User: Which surface of the DUF3813 domain-containing protein from Bacillaceae does this nanobody cover? Numbering is sequential along each chain.
Target: MGNRLFQQARNAVEQAEMQVQSATTPEQLALAQEEILKAKNNLSSAFAQSTTAEKRQLAELQNNIENLEQTLPEEMS
Starting nanobody: EVQLVESGGGLVQAGESLRLSCAASGSLADFNSAGWYRQPPGKQREGVAAISSWGGTNYAESVKGRFAISKANAKNTVYLQMNSLRPEDTAVYYCKVRLGKNQYWGQGTQVTVSS

This is the structural model for those sequences.
């Protein structure tokens, strides 16, 4: 259970990363923002059921998604 | 500061292939993601392909099935294999990497595809 939620959170962060990096239109940017929200939700669920060993890795993913979110305005034309 | 150097651009005919390389200073394994962007003449820069630190990829619809992004961490290099090139692929191609909250860009390499 906990390992599955951890992997789902990691996969969701990956999908958000890819969507942000490929986004060029306003519609694609809106989808990227939705993927970021989905990743944050998956991280919250994973944190709620995580072991102590998983919490450090989840914190790194949380930092990653927050840093990714901060890039959206800077790289858009 | 991260420096990126693109290479492999040039003049080719429609239907031909090119492989772009992006050599990074520093360890490519430390980057969250890398990608390729292009700016066609007179148009805004657009995303082409991206690859994550885990190897997941994403592509613009206009290039799916024709372009492939990859990386070789041991060589600190990101690649873009471009097959079945069309005149509308003509652009300056830039690589970009994300490290934390920062993004770094190369200076670009010209790709010109003639009919």
């Amino acid at each position: 259970m906990g390992n599955r939620l951890f992997q789902q959170a990691r996969n969701a962060v990956e999908q958000a990363e890819m969507q942000v990096q490929s986004a060029t239109t306003p519609e694609q940017l809106a989808l990227a923002q939705e993927e970021i929200l989905k990743a944050k939700n998956n991280l919250s669920s994973a944190f709620a059921q995580s072991t102590t060993a998983e919490k450090r890795q989840l914190a790194e993913l949380q930092n990653n998604i927050e840093n990714l979110e901060q890039t959206l305005p800077e790289e858009m034309s | 500061e991260v420096q990126l150097v693109e290479s492999g651009g040039g003049l080719v005919q429609a239907g031909e292939s090119l492989r772009l390389s992006c050599a990074a200073s520093g360890s490519l394994a430390d980057f969250n993601s890398a990608g390729w962007y292009r700016q066609p003449p007179g148009k805004q820069r657009e995303g082409v392909a991206a690859i994550s630190s885990w190897g997941g990829t994403n592509y613009a619809e206009s290039v799916k099935g024709r372009f492939a992004i990859s990386k070789a961490n041991a060589k600190n290099t990101v690649y873009l294999q471009m097959n079945s090139l069309r005149p509308e692929d003509t652009a300056v191609y830039y690589c970009k990497v994300r490290l934390g909250k920062n993004q770094y860009w190369g200076q670009g390499t010209q790709v010109t595809v003639s009919s």

Model: Mostly the sides of helices, where acidic and amide side chains surround a few greasy ones. On the target, E14, E17, M18 and Q21 form one patch, and N64, N67, L68 and T71 form another. In the binder, CDR1 reaches E17, Q21 and N64, CDR2 covers E14 and M18, and CDR3 lies over the second patch, with R98 also pairing with E17. The structures are models, and every verdict on binding comes from a computed score of the modelled interface, not from an experiment. The starting nanobody is the first parent.

User: The first step is N32A+S33Y, both in CDR1. Is this variant likely to gain or lose affinity for the target?

Model: Likely to lose affinity, with a large predicted drop, so the parent stays. In the parent, N32 hydrogen-bonds to target N64, while S33 hydrogen-bonds to E17 and Q21 and rests against E17. The model cannot place the variant dependably, so its new contacts can't be read. A plausible reason is that A32 has no polar side chain to offer N64, and Y33 is far bulkier than serine. The two substitutions can't be separated.

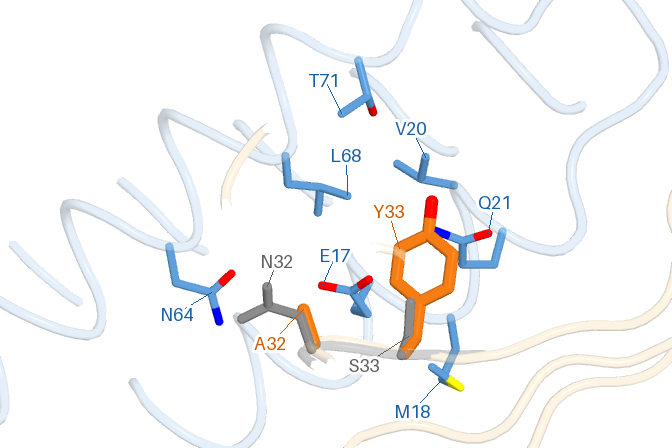
N32A+S33Y laid onto the parent's pose, with the old side chains gray, the new ones orange and target residues such as E17, Q21 and N64 blue. Each close-up shows one of several predicted models, with close polar atoms joined by dashes; the description keeps to bonds found in a majority of the models.

User: The next step is G56L in CDR2 with R98K and G100S in CDR3. Is it a neutral change as far as binding goes?

Model: No, it's predicted to be detrimental, and strongly so; the parent is kept. G56 gives E14 a hydrogen bond from its backbone. R98 forms a salt bridge with E17, hydrogen-bonds to N64 and lies against L68 and T71, while G100 only comes near N67 and T71. No trustworthy placement emerges for the variant. K98 keeps the positive charge, so lost charge can't be the explanation; a large, greasy L56 beside acidic E14 may be part of it. Nothing here isolates one substitution.

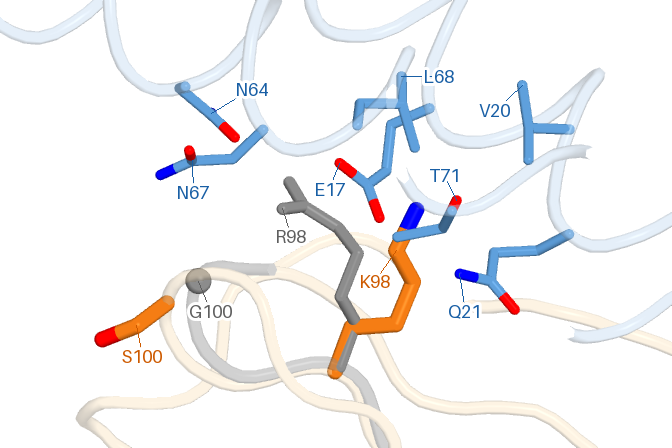
R98K and G100S laid onto the parent's pose, near target residues E17, N64, N67, L68 and T71.

User: Now S52H in CDR2 and Q103L in CDR3. Does the pair weaken or strengthen the binder's predicted grip?

Model: It strengthens it by a wide margin in the prediction, and this variant becomes the parent. S52 hydrogen-bonds to E14 and touches E14 and M18; H52 gives up that bond and lies against E14 and E17. At 103, both the old glutamine and the new leucine pack on T71. The whole pose shifts, too: W54 gains a hydrogen bond to E14 and contact with V13, while N32 trades its hydrogen bond to N64 for packing. The larger histidine may cover the acidic patch better, but the contacts don't fully account for so large a gain, nor show which substitution matters more.

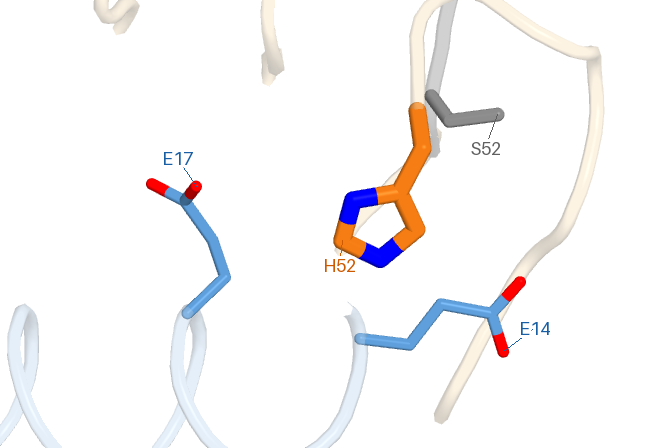
S52H in the new pose with the old binder laid over it, beside target residues E14 and E17.

User: From that parent, take R98Q+L103A, both in CDR3. Would you expect affinity to rise or fall?

Model: It is likely to fall, and the predicted loss is large. The parent is unchanged. R98 holds E17 through a salt bridge, hydrogen-bonds to N64 and packs on L68, while L103 covers T71. The variant has no pose the model can settle on. Q98 is uncharged and cannot form a salt bridge with E17, and A103 offers less greasy surface; either could contribute.

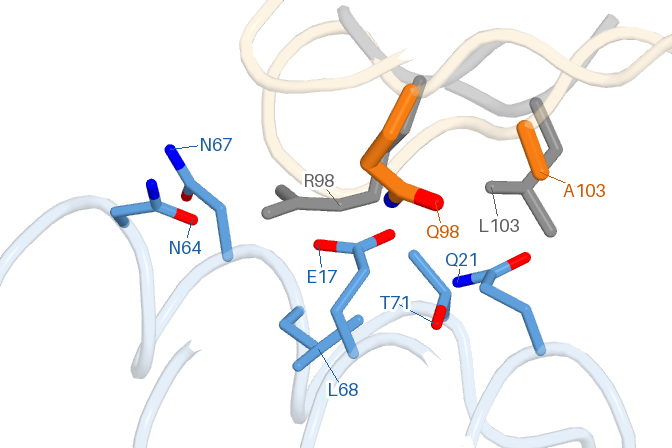
R98Q+L103A laid onto the parent's pose, with target residues E17, N64, L68 and T71.

User: The next step joins S33T in CDR1 with W54R and N58R in CDR2. Neutral for binding, or not?

Model: Not neutral: it's predicted to be beneficial, a plain gain, and it becomes the parent. S33 hydrogen-bonds to E17, whereas T33 hydrogen-bonds to Q21 and packs on both residues. W54 lies over R10, V13, E14 and L61 and hydrogen-bonds to E14; R54 gives up V13 and L61 but forms a salt bridge with E14, despite sitting close to the like-charged R10. N58 packs on E14 and M18, while R58 keeps M18 and adds hydrogen bonds to Q15 and Q19. The pose moves as well, bringing H52 a hydrogen bond to E17. Long, charged side chains seem to suit this polar, partly acidic surface, though the three substitutions share the credit.

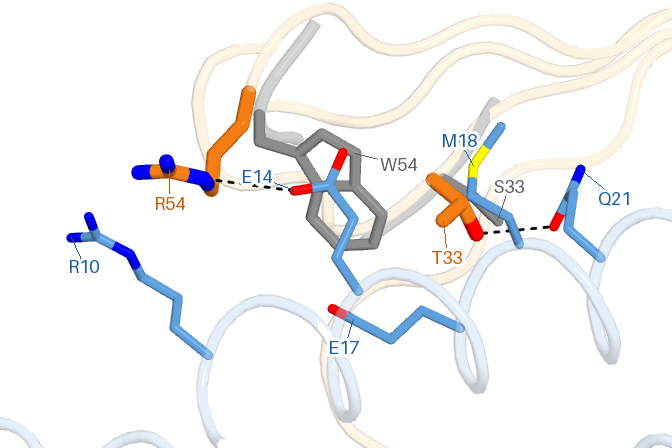
S33T and W54R in the new pose with the old binder laid over it, near target residues R10, E14, E17 and Q21.

User: Then T33A in CDR1 with R98K and G100E in CDR3. Does this weaken or strengthen the grip?

Model: It weakens it, by a large predicted margin, so the parent carries on. T33 hydrogen-bonds to Q21 and packs on E17 and Q21. R98 pairs with E17 and covers L68 and T71, and G100 is merely near N67 and T71. For the variant, the model gives no dependable arrangement. A33 lacks the hydroxyl group that threonine has for hydrogen bonding, which may matter. K98 again keeps its charge, and the share owed to each substitution is unknown.

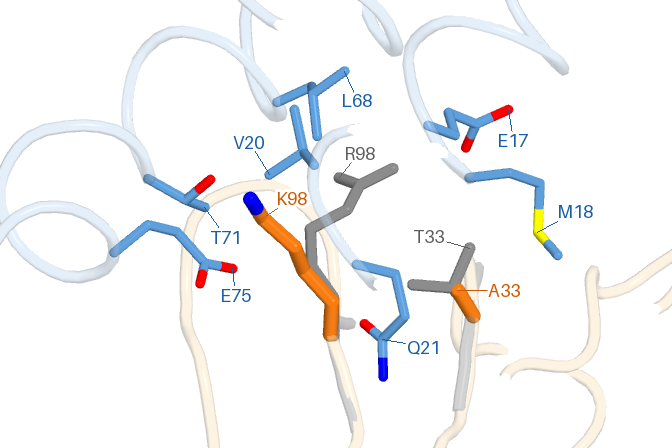
R98K and T33A laid onto the parent's pose, near target residues E17, Q21, L68 and T71.

User: Consider F31M in CDR1 and G56S in CDR2. Is affinity likely to be gained or lost?

Model: Likely gained: the prediction shows a plain improvement, and this variant is the new parent. Position 31 has no lasting contact with the target as either phenylalanine or methionine. At 56, the glycine only grazes M18, whereas S56 hydrogen-bonds to E14. A small polar side chain beside an acidic residue is a sensible fit, and it is the one visible new contact. Even so, the substitutions were made together, so the gain can't be pinned on S56 with certainty.

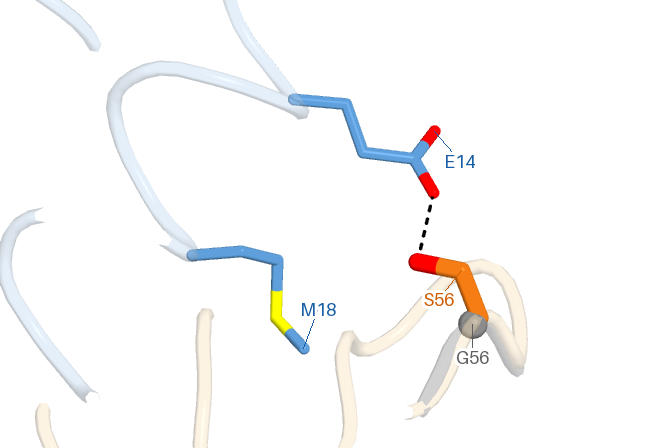
G56S in CDR2, beside target residues E14 and M18.

User: From this parent, try H52S in CDR2 with R98L and K101R in CDR3. Is that neutral?

Model: No, it's predicted to be detrimental, with a large loss, and the parent holds. H52 packs on E14, E17 and M18 and hydrogen-bonds to E17. R98 makes its salt bridge with E17 and lies on L68 and T71, and K101 packs on N67 and Q70. The variant can't be docked with any certainty in the model. L98 has no charge to set against E17, a likely weakness, while R101 at least keeps lysine's charge. The step doesn't separate the three effects.

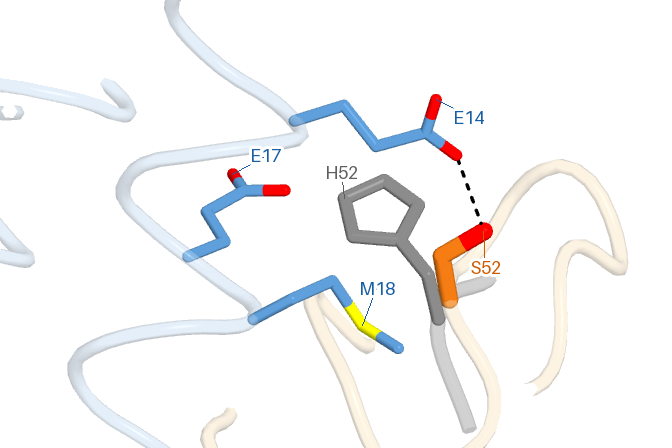
H52S in CDR2, beside target residues E14, E17 and M18.

User: Next, T57N in CDR2 with R98Y and G100D in CDR3. Weaker or stronger?

Model: Weaker, and much weaker by the prediction; the parent remains. T57 only skirts M18, and G100 has just a light touch near N67 and T71, so R98 is the substituted residue with the most to lose: its salt bridge with E17 and its packing on L68 and T71. The model settles on no pose for the variant. Y98 can still offer a broad surface, but it lacks the positive charge that pairs with E17. That is a likely factor, not a proven one.

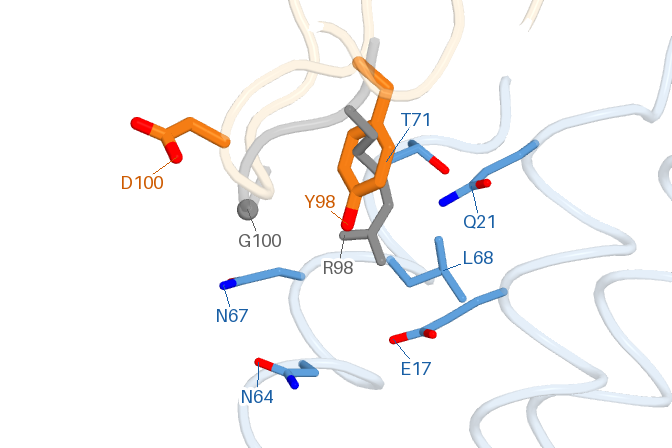
R98Y+G100D in CDR3, near target residues E17, N67, L68 and T71.

User: Back to CDR1 with N32D+T33V. Is this variant likely to gain or lose affinity?

Model: Likely to lose it, again by a large predicted margin, so the parent is retained. N32 sits lightly near E17 and N64, and T33 hydrogen-bonds to Q21 while packing on E17 and Q21. No convincing placement comes out for the variant. D32 would bring a negative charge close to the negative E17, and V33 has no hydroxyl group for Q21. Both changes look unhelpful, but they aren't tested apart.

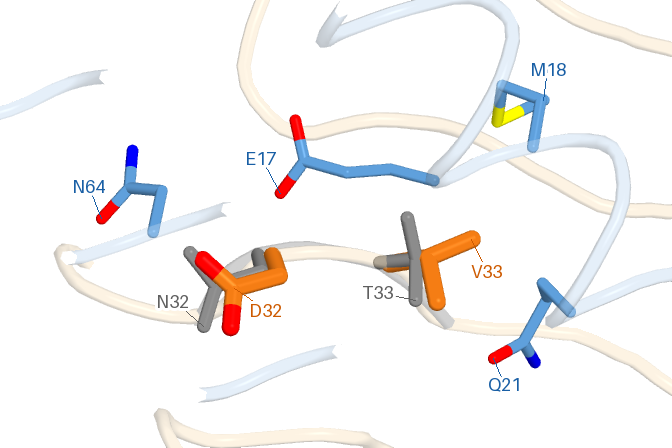
N32D+T33V laid onto the parent's pose, with target residues E17, M18, Q21 and N64.

User: Now R58I in CDR2 with R98N and L103K in CDR3. A neutral change?

Model: No, a detrimental one, with a large predicted loss; the parent stands. This variant does have a readable pose. I58 still packs on M18 but loses the hydrogen bonds from R58 to Q15 and Q19. N98 gives up the salt bridge with E17 and only skims V20, Q21 and L68. K103 keeps leucine's contacts with T71, E74 and E75 and adds a salt bridge to E75. That new charge pair evidently doesn't make up for the rest in the prediction, perhaps because two polar anchors vanish at once.

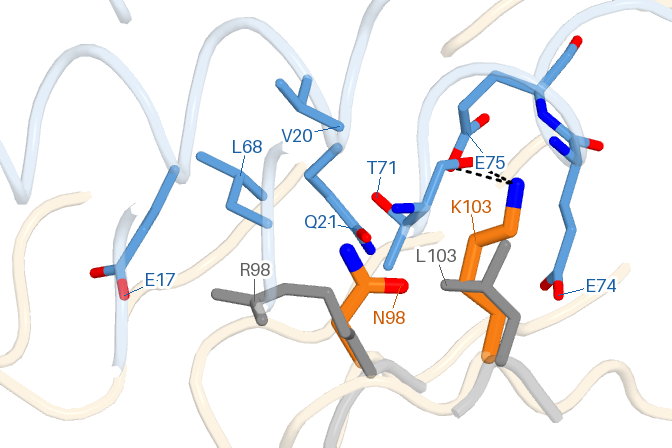
R98N and L103K in CDR3, near target residues E17, L68, T71, E74 and E75.

User: What of A50G in CDR2 with L103R in CDR3? Does the grip weaken or strengthen?

Model: It weakens, a plain predicted loss rather than a large one, and the parent is kept. A50 packs on Q21, while G50 makes only slight contact with M18 and Q21. R103 keeps the packing on T71, E74 and E75 and gains salt bridges to both glutamates. Elsewhere, Y37 gains a hydrogen bond to Q21, but K96 loses the one its backbone makes to Q21. The contacts don't clearly explain the loss. They do show that extra salt bridges need not improve the predicted binding.

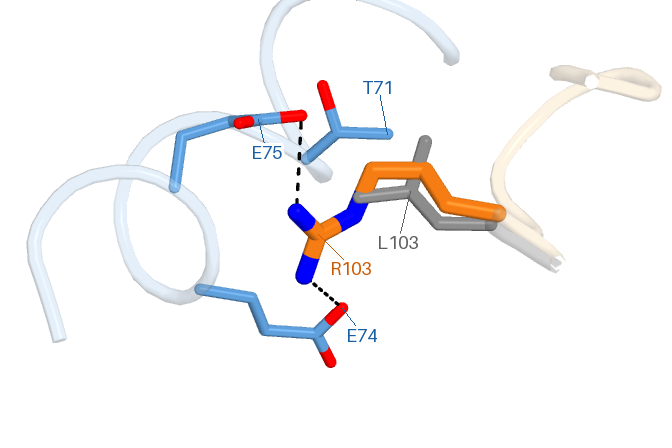
L103R in CDR3, beside target residues T71, E74 and E75.

User: Take N32S in CDR1 with R54K in CDR2. Will affinity go up or down?

Model: Down, in all likelihood, with a large predicted loss; the parent doesn't change. S32 stays loosely near E17 but no longer reaches N64. R54 packs on R10 and E14 and forms a salt bridge with E14; K54 loses all of that and is left close to R10, which carries the same charge. R98 also switches its salt bridge from E17 to E75, and K101 loses Q70. Lysine's positive charge without its acidic partner is a reasonable explanation, though N32S may add to the damage.

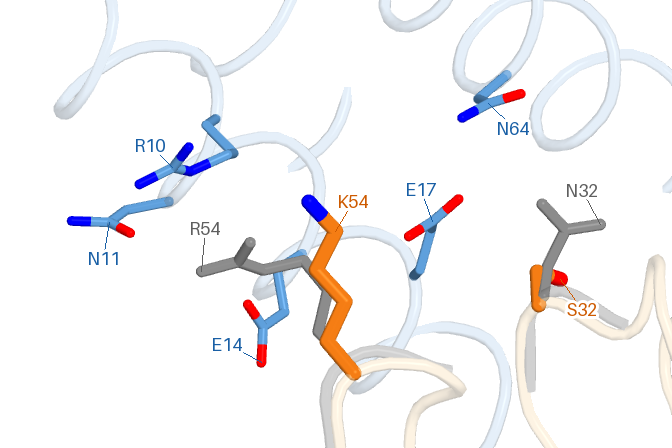
N32S+R54K, near target residues R10, E14, E17 and N64.

User: The next step is T57R in CDR2 with R98Q in CDR3. Is it neutral for binding?

Model: No, it's predicted to be detrimental, by a plain margin, and the parent stays in place. Position 57 grazes M18 before and after, so the longer arginine finds nothing new. Q98 loses the salt bridge with E17 and sits only loosely by L68 and T71. Nearby, K96 exchanges its salt bridge with E75 for a hydrogen bond to Q21, and L103 no longer packs on E74 or E75. The missing charge at 98 is the likeliest cause, since T57R changes so little contact.

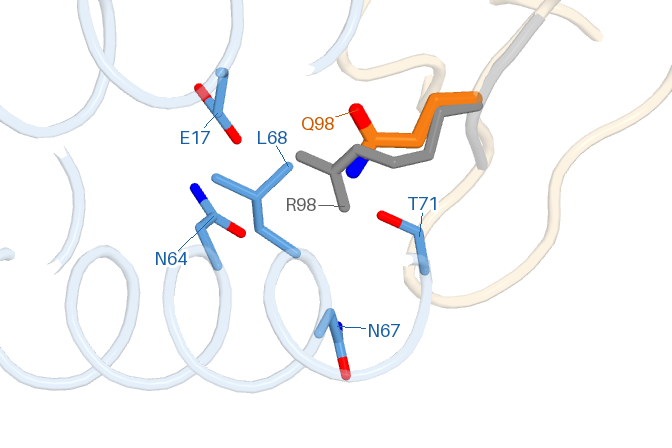
R98Q in CDR3, near target residues E17, N64, L68 and T71.

User: And H52S+R58N in CDR2 with R98L in CDR3: does that weaken or strengthen the hold?

Model: It weakens the hold, with a large predicted loss, so the parent goes forward. Three contact residues change together: H52, with its packing on E14, E17 and M18 and hydrogen bond to E17; R58, which hydrogen-bonds to Q15 and Q19 and covers M18; and R98, which pairs with E17. The model has no firm pose to offer. The replacements are all smaller and uncharged, which probably leaves this polar surface poorly matched, but the blame can't be divided.

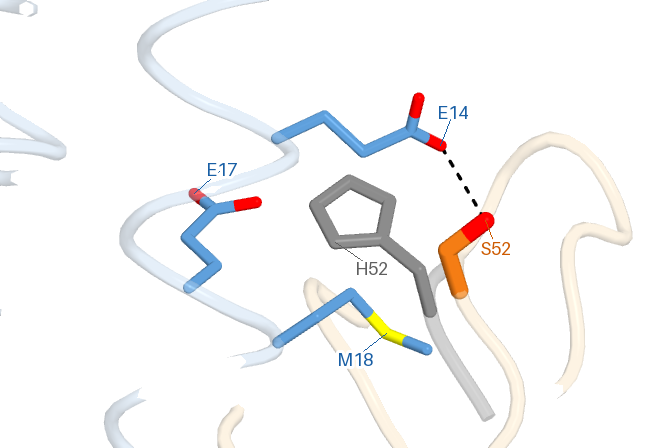
H52S in CDR2, with target residues E14, E17 and M18.

User: Then A34M in CDR1 with H52S in CDR2. Likely to gain or lose affinity?

Model: Likely to lose affinity, a plain predicted drop, and the parent is unchanged. Position 34 only brushes Q21 as either residue. S52 regains a hydrogen bond to E14 and packs there, but H52's contacts with E17 and M18 are gone. Around it, T33 stops packing on Q21, Y37 on T24 and R54 on E14, while R98 gains a hydrogen bond to N64. Serine's smaller size may explain the thinner coverage, though A34M can't be ruled out as a contributor.

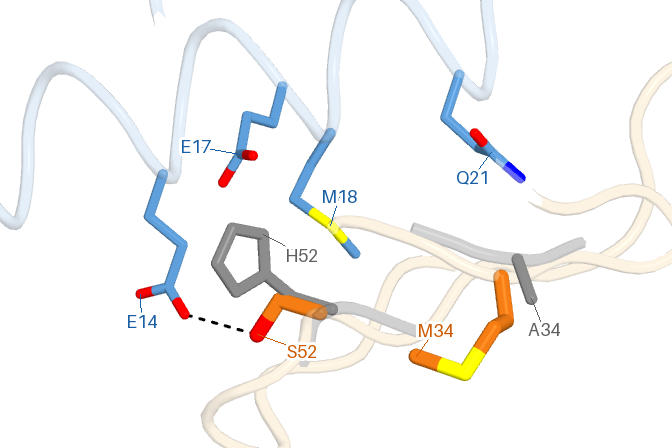
A34M+H52S, near target residues E14, E17, M18 and Q21.

User: Now R98L+L103Q, both in CDR3. Neutral or not?

Model: Not neutral; it's predicted to be strongly detrimental, and the parent persists. L98 keeps packing on T71 but loses L68 and the salt bridge with E17. The side chain of Q103 hydrogen-bonds to the backbone of T71 and still packs there, yet no longer covers E74 or E75. N32 and T33 pick up some packing on E17 and M18, and K96 gives up its salt bridge with E75 for a hydrogen bond to the backbone of Q21. Leucine's inability to pair with E17 is a likely reason, with the change at 103 possibly adding to it.

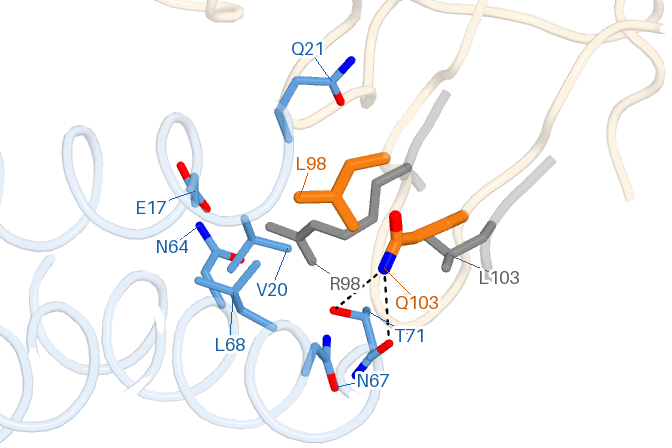
R98L+L103Q in CDR3, near target residues E17, L68 and T71.

User: Next, R54I in CDR2 with G100K in CDR3. Weaker or stronger?

Model: Weaker, by a plain predicted margin, and the parent is kept. I54 still packs on E14 but loses the salt bridge there, along with the packing on R10. K100 stays as loosely placed near N67 and T71 as the glycine. An uncharged isoleucine cannot pair with E14, and that probably costs more than is gained by moving a positive charge away from R10. A contribution from G100K remains possible.

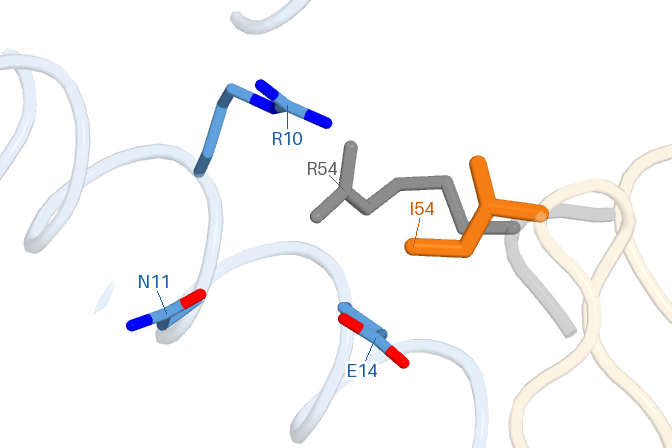
R54I in CDR2, beside target residues R10, N11 and E14.

User: And R58N in CDR2 with R98L in CDR3: does affinity rise or fall?

Model: It likely falls, with a large predicted loss, so the parent is not replaced. N58 loses the hydrogen bonds to Q15 and Q19 and only nears M18 and S22. L98 loses the salt bridge with E17 and its firm packing on L68 and T71. K96 turns from E75 to Q21, and L103 lets go of E74 and E75. Removing two positive side chains from a surface rich in polar and acidic groups is the probable reason, with no way to weigh one against the other.

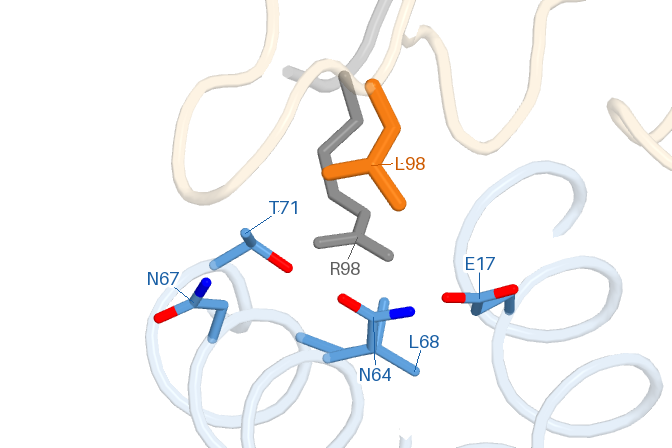
R98L in CDR3, near target residues E17, N64, L68 and T71.

User: Which design ends up with the best prediction?

Model: The parent set by F31M+G56S. It carries S52H, Q103L, S33T, W54R, N58R, F31M and G56S, and is predicted to bind far better than the starting nanobody. Whether it really binds is unknown.
Final nanobody: EVQLVESGGGLVQAGESLRLSCAASGSLADMNTAGWYRQPPGKQREGVAAIHSRGSTRYAESVKGRFAISKANAKNTVYLQMNSLRPEDTAVYYCKVRLGKNLYWGQGTQVTVSS

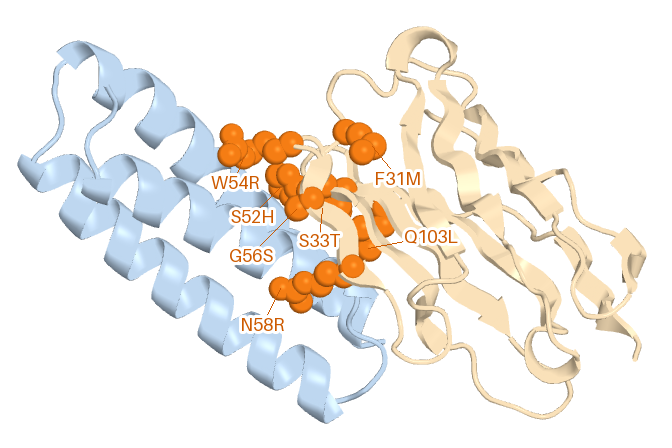
The whole final complex, with the target pale blue, the binder pale orange and the side chains that differ from the start shown as orange spheres.

User: So what does this target want from a binder?

Model: The predictions favor polar and positively charged side chains over the E14, E17 and Q21 patch, with a greasy contact at T71. Arginine at 98 looks central, pairing with E17 and covering L68 and T71. Lysine, glutamine, leucine, tyrosine and asparagine there all came in variants predicted to be worse, and lysine's failures suggest that charge alone isn't enough. Each had company, however, so the evidence is consistent rather than clean.

In CDR2, the predictions favor arginine at 54 to pair with E14, arginine at 58 to reach Q15 and Q19 while covering M18, and histidine at 52 to span E14, E17 and M18. Lysine or isoleucine at 54, isoleucine or asparagine at 58, and a return to serine at 52 all appeared in losing combinations. Serine at 56 is a promising small partner for E14.

In CDR1, threonine at 33 suits Q21 and E17, while tyrosine, alanine and valine came in losing pairs. Asparagine at 32 is best left alone, and a negative charge there, close to E17, looks especially risky. In CDR3, leucine at 103 is favored. Lysine and arginine formed salt bridges there without a predicted gain overall, and alanine and glutamine also sat in weaker variants. Glycine at 100 is a cautious choice, because serine, glutamate, aspartate and lysine each came in a losing set, though never alone.

The main things to avoid are trading away the charged partners of E14 and E17, and assuming that any added salt bridge will help. Testing single substitutions at 98, 52 and 103 would show which of these lessons stand on their own.